# Designing a nanobody against 1-deoxy-D-xylulose-5-phosphate synthase

The target was bacterial 1-deoxy-D-xylulose-5-phosphate synthase, possibly just one domain of it.

Target sequence: MMKSKIMYIECKKEELVGEARIGRVTFSKSMRSIYYNGKTFKTLKGTGFKSNYFDVDTGEHYWISGCRKDGADRLYGERLPIYIDEDIQEEYWRNIRNLPKMVGTTIINSRK

Starting nanobody, numbered sequentially along the chain: EVQLVESGGGLVQAGGSLRLSCVASGITLSSLFLAWYRQPPGNERDWVATIAGDDTEYADSVKGRFTVSRDNAKNTLYLQMNSLEPEDTATYYCWDQFDNIWGQGTLVTVSS

Every structure and every effect on binding here was predicted by computer, not measured.

Step 1. We began with F33Q in the nanobody's CDR1, and the modelled interaction stayed about the same. The phenylalanine had only grazed target M31 and Y53, and glutamine still grazed Y53, so there was probably little packing to lose. Binder Q97 also lost its hydrogen bond to target Y53. The starting design remained the running best.

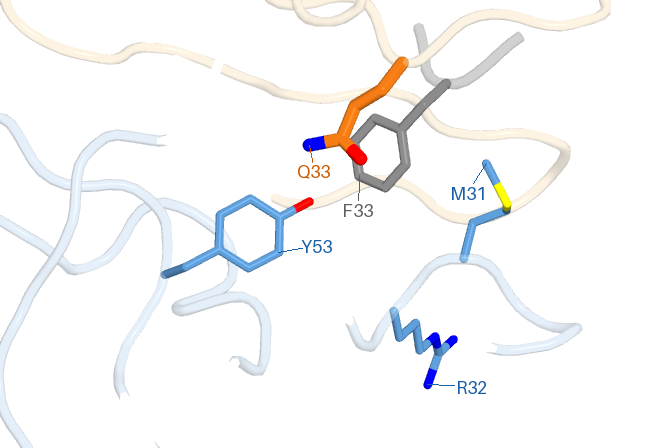
F33Q near target M31, R32 and Y53, with the old side chain gray, the new one orange and target residues blue. These views use one predicted model apiece and draw its polar contacts as dashes; the discussion ignores those that don't recur across predictions.

Step 2. Over in CDR3, F98I made no real difference to the modelled interaction. The ring had rested against a largely hydrophobic patch formed by target K5, M7, F27 and M31. The smaller isoleucine kept K5 and F27 but let go of the methionines, at no apparent cost. It was not carried forward.

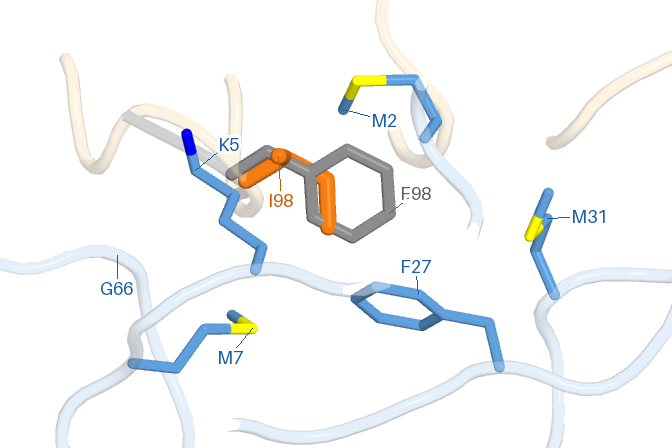
F98I beside target K5, M7, F27 and M31.

Step 3. Two CDR3 mutations came together, Q97S and D99Y, and the modelled interaction got weaker. Binder Q97 had hydrogen-bonded to target Y53 and, backbone to backbone, to G66, while binder D99 had brushed target K5, G66 and C67. The mutant could not be placed reliably on the target, so we could neither read its contacts nor divide the blame. Both mutations were dropped.

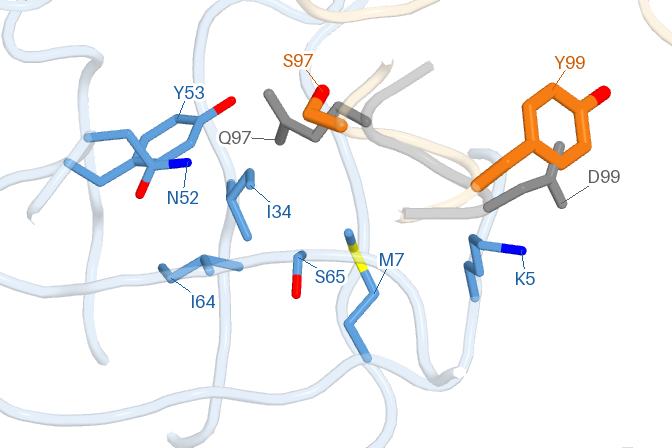
Q97S and D99Y with target K5, Y53, I64 and S65.

Step 4. With F98L, the modelled interaction got stronger, giving us a new running best. Leucine lay against target K5, M7, F27 and M31, just as phenylalanine had. A flexible aliphatic side chain may have settled more comfortably into that patch, but the contacts alone did not explain the gain.

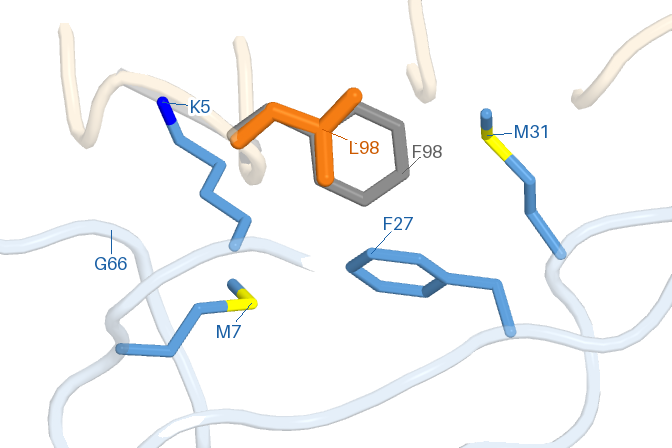
F98L among target K5, M7, F27 and M31.

Step 5. Pairing L98I with D99Y weakened the modelled interaction, and neither was kept. Isoleucine held on to target K5 and F27 and picked up M2, but lost M7 and M31. Binder D99, which in the running best formed a salt bridge with target K5, became a tyrosine that merely skimmed target C67. Either loss could have mattered.

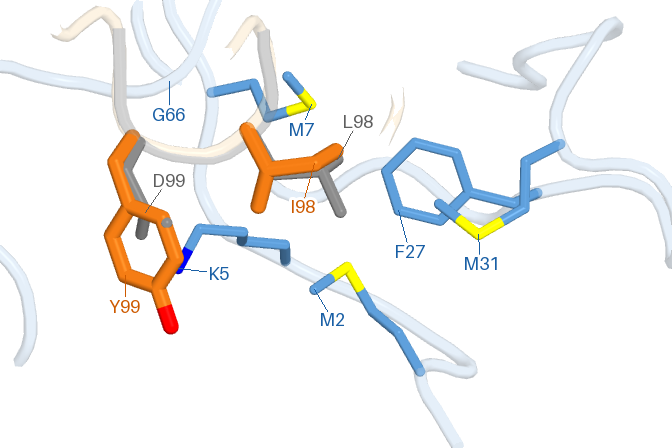
L98I and D99Y near target M2, K5, M7, F27 and M31.

Step 6. Then came D55N in CDR2, and the modelled interaction grew stronger. Aspartate had leaned on target R32 and formed a salt bridge with it. Asparagine instead hydrogen-bonded to the backbone of target S30, while binder E57 stopped packing against target K45. Why would giving up a salt bridge help? Perhaps the amide, which can donate a hydrogen bond as a carboxylate cannot, suited this loop better. N55 joined L98 in the running best.

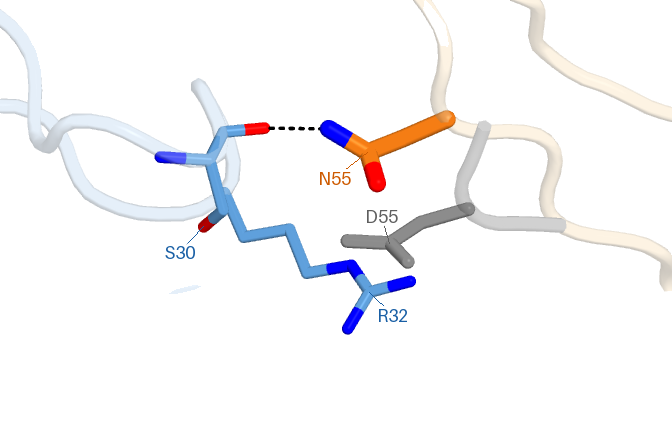
D55N beside target S30 and R32.

Step 7. L98D left the modelled interaction roughly where it was. Leucine had been touching target M2, K5, M7 and F27, and aspartate kept only K5. Binder E57 and D99 lost their salt bridges and binder N100 its packing on target G66, while binder L32 gained contact with target K3. The contacts did not explain why so much loss cost so little. Leucine stayed in the running best.

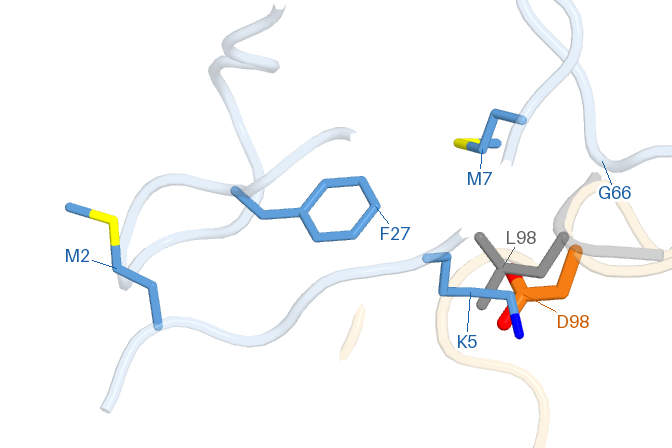
L98D with target M2, K5, M7 and F27.

Step 8. Back in CDR1, F33Y made the modelled interaction weaker and was set aside. By now binder F33 sat against target F27 and M31, whereas tyrosine made only glancing contact with target M31, T43 and Y53. The added hydroxyl may have kept the rigid ring from sitting in the same place.

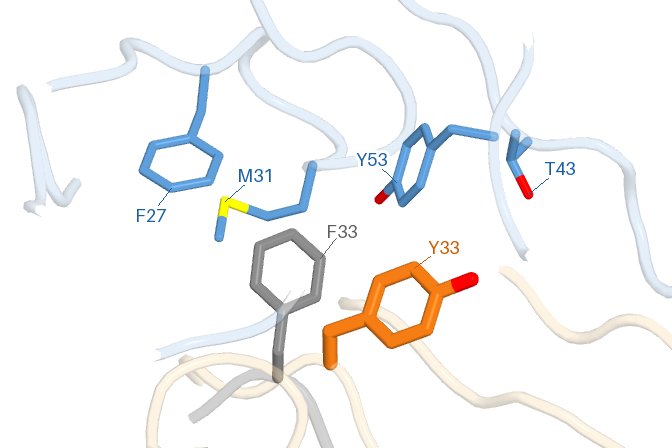
F33Y near target F27, M31, T43 and Y53.

Step 9. After N100Q in CDR3, the modelled interaction was far weaker. Both side chains lay along target S65, G66 and R68. Glutamine made a hydrogen bond to S65, but the backbone hydrogen bond with R68 disappeared. The amide chemistry was unchanged, so the likely trouble was length: an extra methylene may have pushed the loop out of register. N100 was retained.

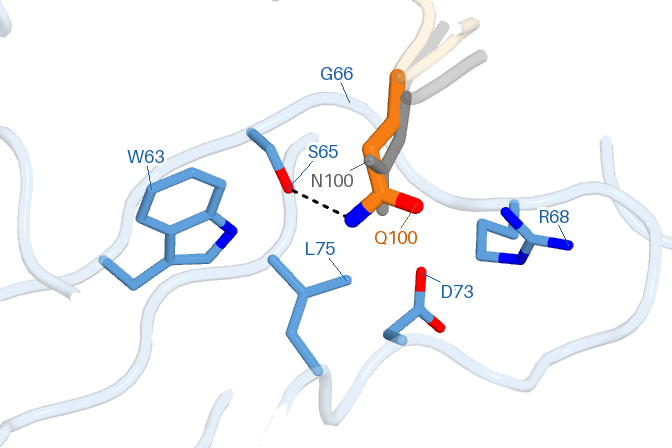
N100Q alongside target S65, G66 and R68.

Step 10. Q97N shortened an amide side chain, and the modelled interaction became much weaker. Asparagine kept the hydrogen bonds to target Y53 and G66 but missed the backbone of I64, which glutamine had reached. The nanobody also shifted: its F33 came off target F27 and M31, and its W47 off target K45, although its L98 gained target M31. Shorter reach at one position seemed to disturb the wider interface, and glutamine stayed.

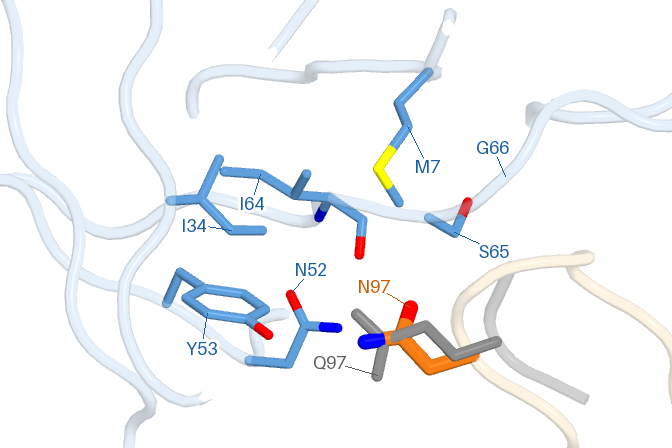
Q97N with target Y53, I64 and G66.

Step 11. F33S and L98T together gave a weaker modelled interaction and were discarded. Serine made no lasting contact where phenylalanine had met target F27 and M31, and threonine kept only target K5. Binder E57 and Q97 gained some packing, but binder N100 lost its backbone hydrogen bond with target R68. Each position had tolerated a polar residue before, so stripping hydrophobic bulk from both at once may have been too much.

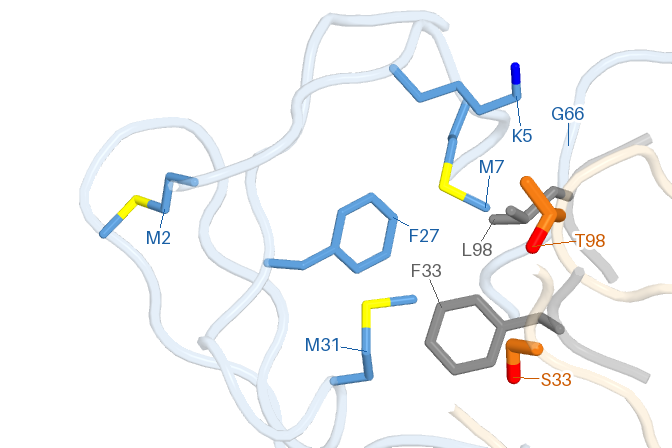
F33S and L98T near target K5, M7, F27 and M31.

Step 12. The modelled interaction weakened sharply with Q97R. Arginine hydrogen-bonded to target Y53, packed against it and preserved the backbone pairing with G66. The bond to target I64 was gone, however, as was the salt bridge from binder E57 to target K45. A long, positive side chain plausibly fitted poorly on a surface already rich in lysine and arginine. The running best stood.

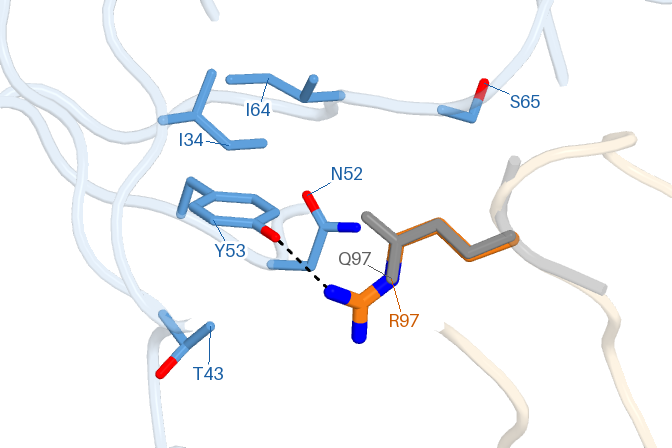
Q97R beside target N52, Y53 and I64.

Step 13. Here D99Y appeared alone, and the modelled interaction got weaker. The salt bridge to target K5 gave way to a faint contact with target R68, and renewed packing of binder E57 on target K45 did not compensate. This suggested that the tyrosine had contributed to the losses in steps 3 and 5. Aspartate remained.

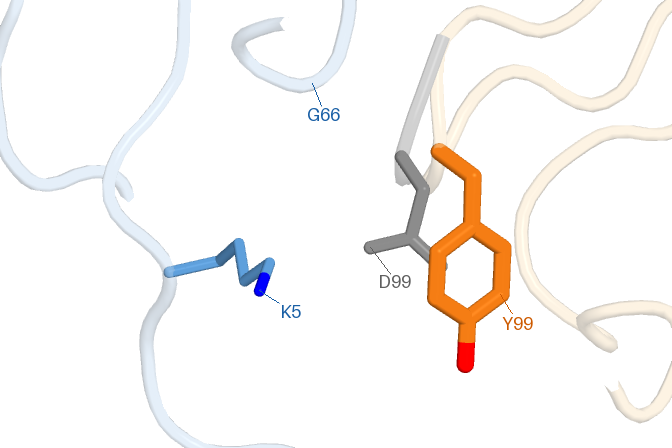
D99Y with target K5 and G66.

Step 14. Combining A52G in CDR2 with Q97N left the modelled interaction far weaker, and neither went forward. Glycine gave up alanine's light touch on target M31. Asparagine kept the backbone pairing with target G66 but lost the bonds to Y53 and I64. Binder F33 also left target F27, and binder N55 lost its bond to target S30. Q97N had been very costly alone, so the glycine's share was unclear.

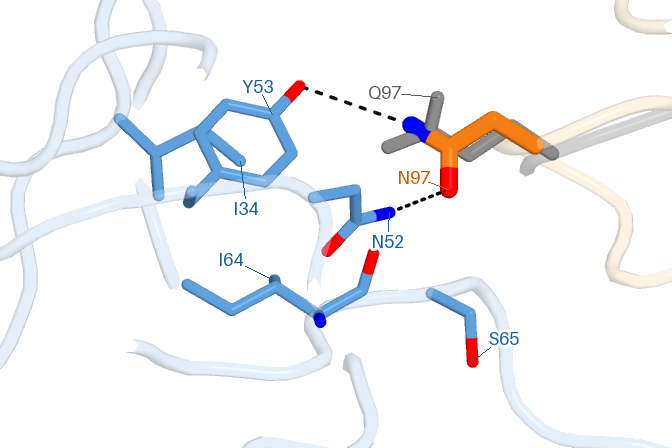
Q97N near target Y53, I64 and S65.

Step 15. F33M arrived with L98F, and the modelled interaction strengthened. Methionine rested on target M31, without the old ring's contact with F27. The restored F98 covered target K5, F27 and M31, where leucine had covered M2, K5, M7 and F27, and binder E57 gained packing on target R32. Remember that leucine had beaten phenylalanine when the binder still had F33, so the two positions may have depended on each other in sharing this patch. Both mutations entered the running best.

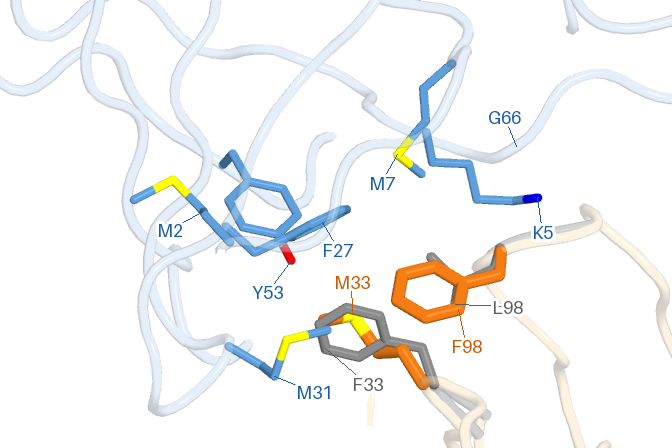
F33M and L98F among target K5, M7, F27 and M31.

Step 16. With Q97F, the modelled interaction held about steady. Phenylalanine gave up the hydrogen bonds to target Y53 and I64, kept the backbone pairing with G66, and nestled against M7, F27, Y53, I64 and S65. Binder F98 also gained target M7. Broad packing apparently made up for the lost polar bonds, but the running best kept its glutamine.

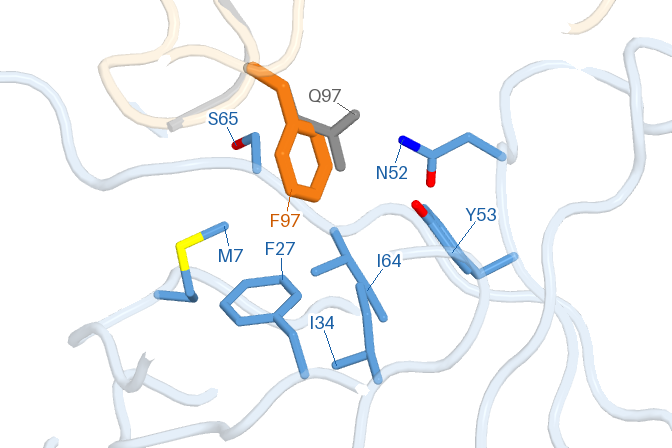
Q97F with target M7, F27, Y53, I64 and S65.

Step 17. A59M in CDR2 left the modelled interaction essentially unchanged and was not adopted. Alanine had just reached target K45, and methionine found no stable partner, while binder E57 lost its packing on target R32. This position seemed to lie at the rim, where extra bulk bought nothing.

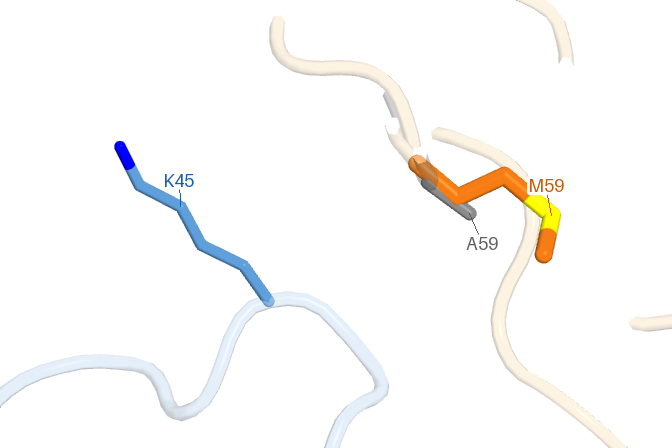
A59M beside target K45.

Step 18. S31D in CDR1 and D99G in CDR3 together weakened the modelled interaction. Binder S31 had no regular partner, and aspartate there only grazed target K3, which binder F98 now also contacted. Glycine kept the light contacts of D99 with target G66, C67 and R68 but lost K5. These small changes explained little, though glycine may have loosened the loop. Both were dropped.

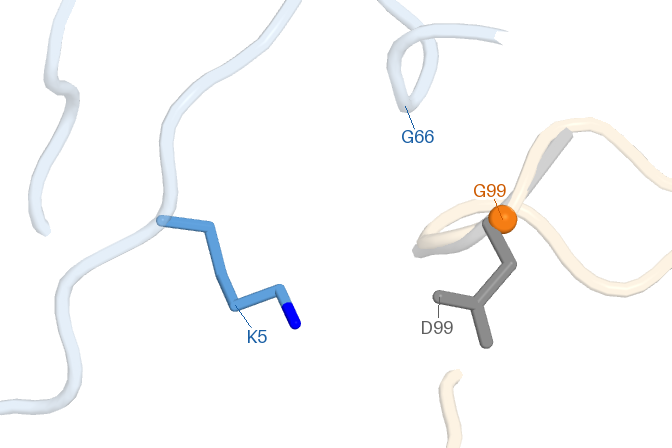
D99G near target K5 and G66.

Step 19. E57R reversed a charge in CDR2, and the modelled interaction got weaker. Glutamate had packed against target R32 and K45, forming salt bridges with both. Arginine found a hydrogen bond and packing at target T43, but brought its positive charge up against R32. Trading attraction for repulsion probably outweighed the new contacts, and E57 stayed.

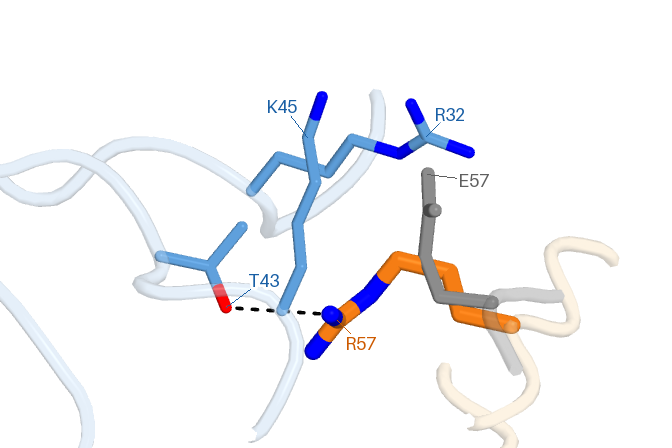
E57R with target R32, T43 and K45.

The overall best was the design from step 15. With position 98 back at phenylalanine, it differed from the start only by F33M and D55N, yet its modelled interaction was far stronger. Its interface was predicted with moderate confidence.

Final nanobody: EVQLVESGGGLVQAGGSLRLSCVASGITLSSLMLAWYRQPPGNERDWVATIAGDNTEYADSVKGRFTVSRDNAKNTLYLQMNSLEPEDTATYYCWDQFDNIWGQGTLVTVSS

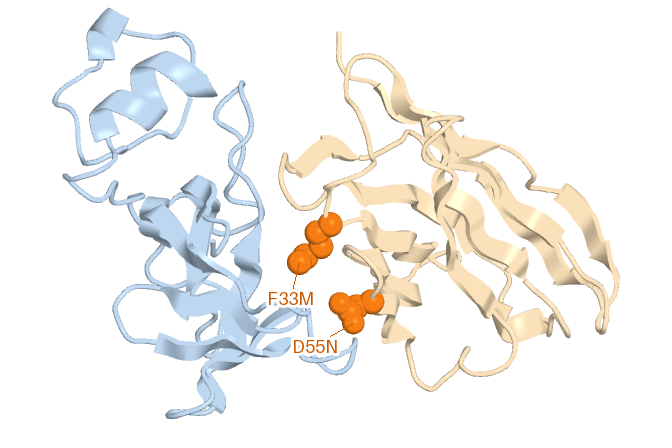
The whole final complex, with the target pale blue, the binder pale orange and side chains that differ from the start as orange spheres.

So what did this target want? In CDR3, the predictions favored amides of particular lengths: Q97 reaching target Y53 and the I64 backbone while pairing with G66, and N100 lying along target S65, G66 and R68. Phenylalanine was a comparable alternative at 97. Binder position 99 did best as aspartate, near target K5.

Around target F27 and M31, they favored the binder's hydrophobic M33 and F98 as a pair, although position 98 alone was fairly tolerant. In CDR2, they favored neutral N55 at the backbone of target S30, and acidic E57 between target R32 and K45. Other contacts were never tested by mutation, including binder W95 and W102 on target W63, binder W47 on target K45 and G46, and binder E44 with target F49 and K50.

The predictions argued most strongly against asparagine or arginine at binder position 97 and glutamine at 100. They also disfavored tyrosine at 33 or 99, small polar residues at 33 and 98 together, and a positive charge at 57.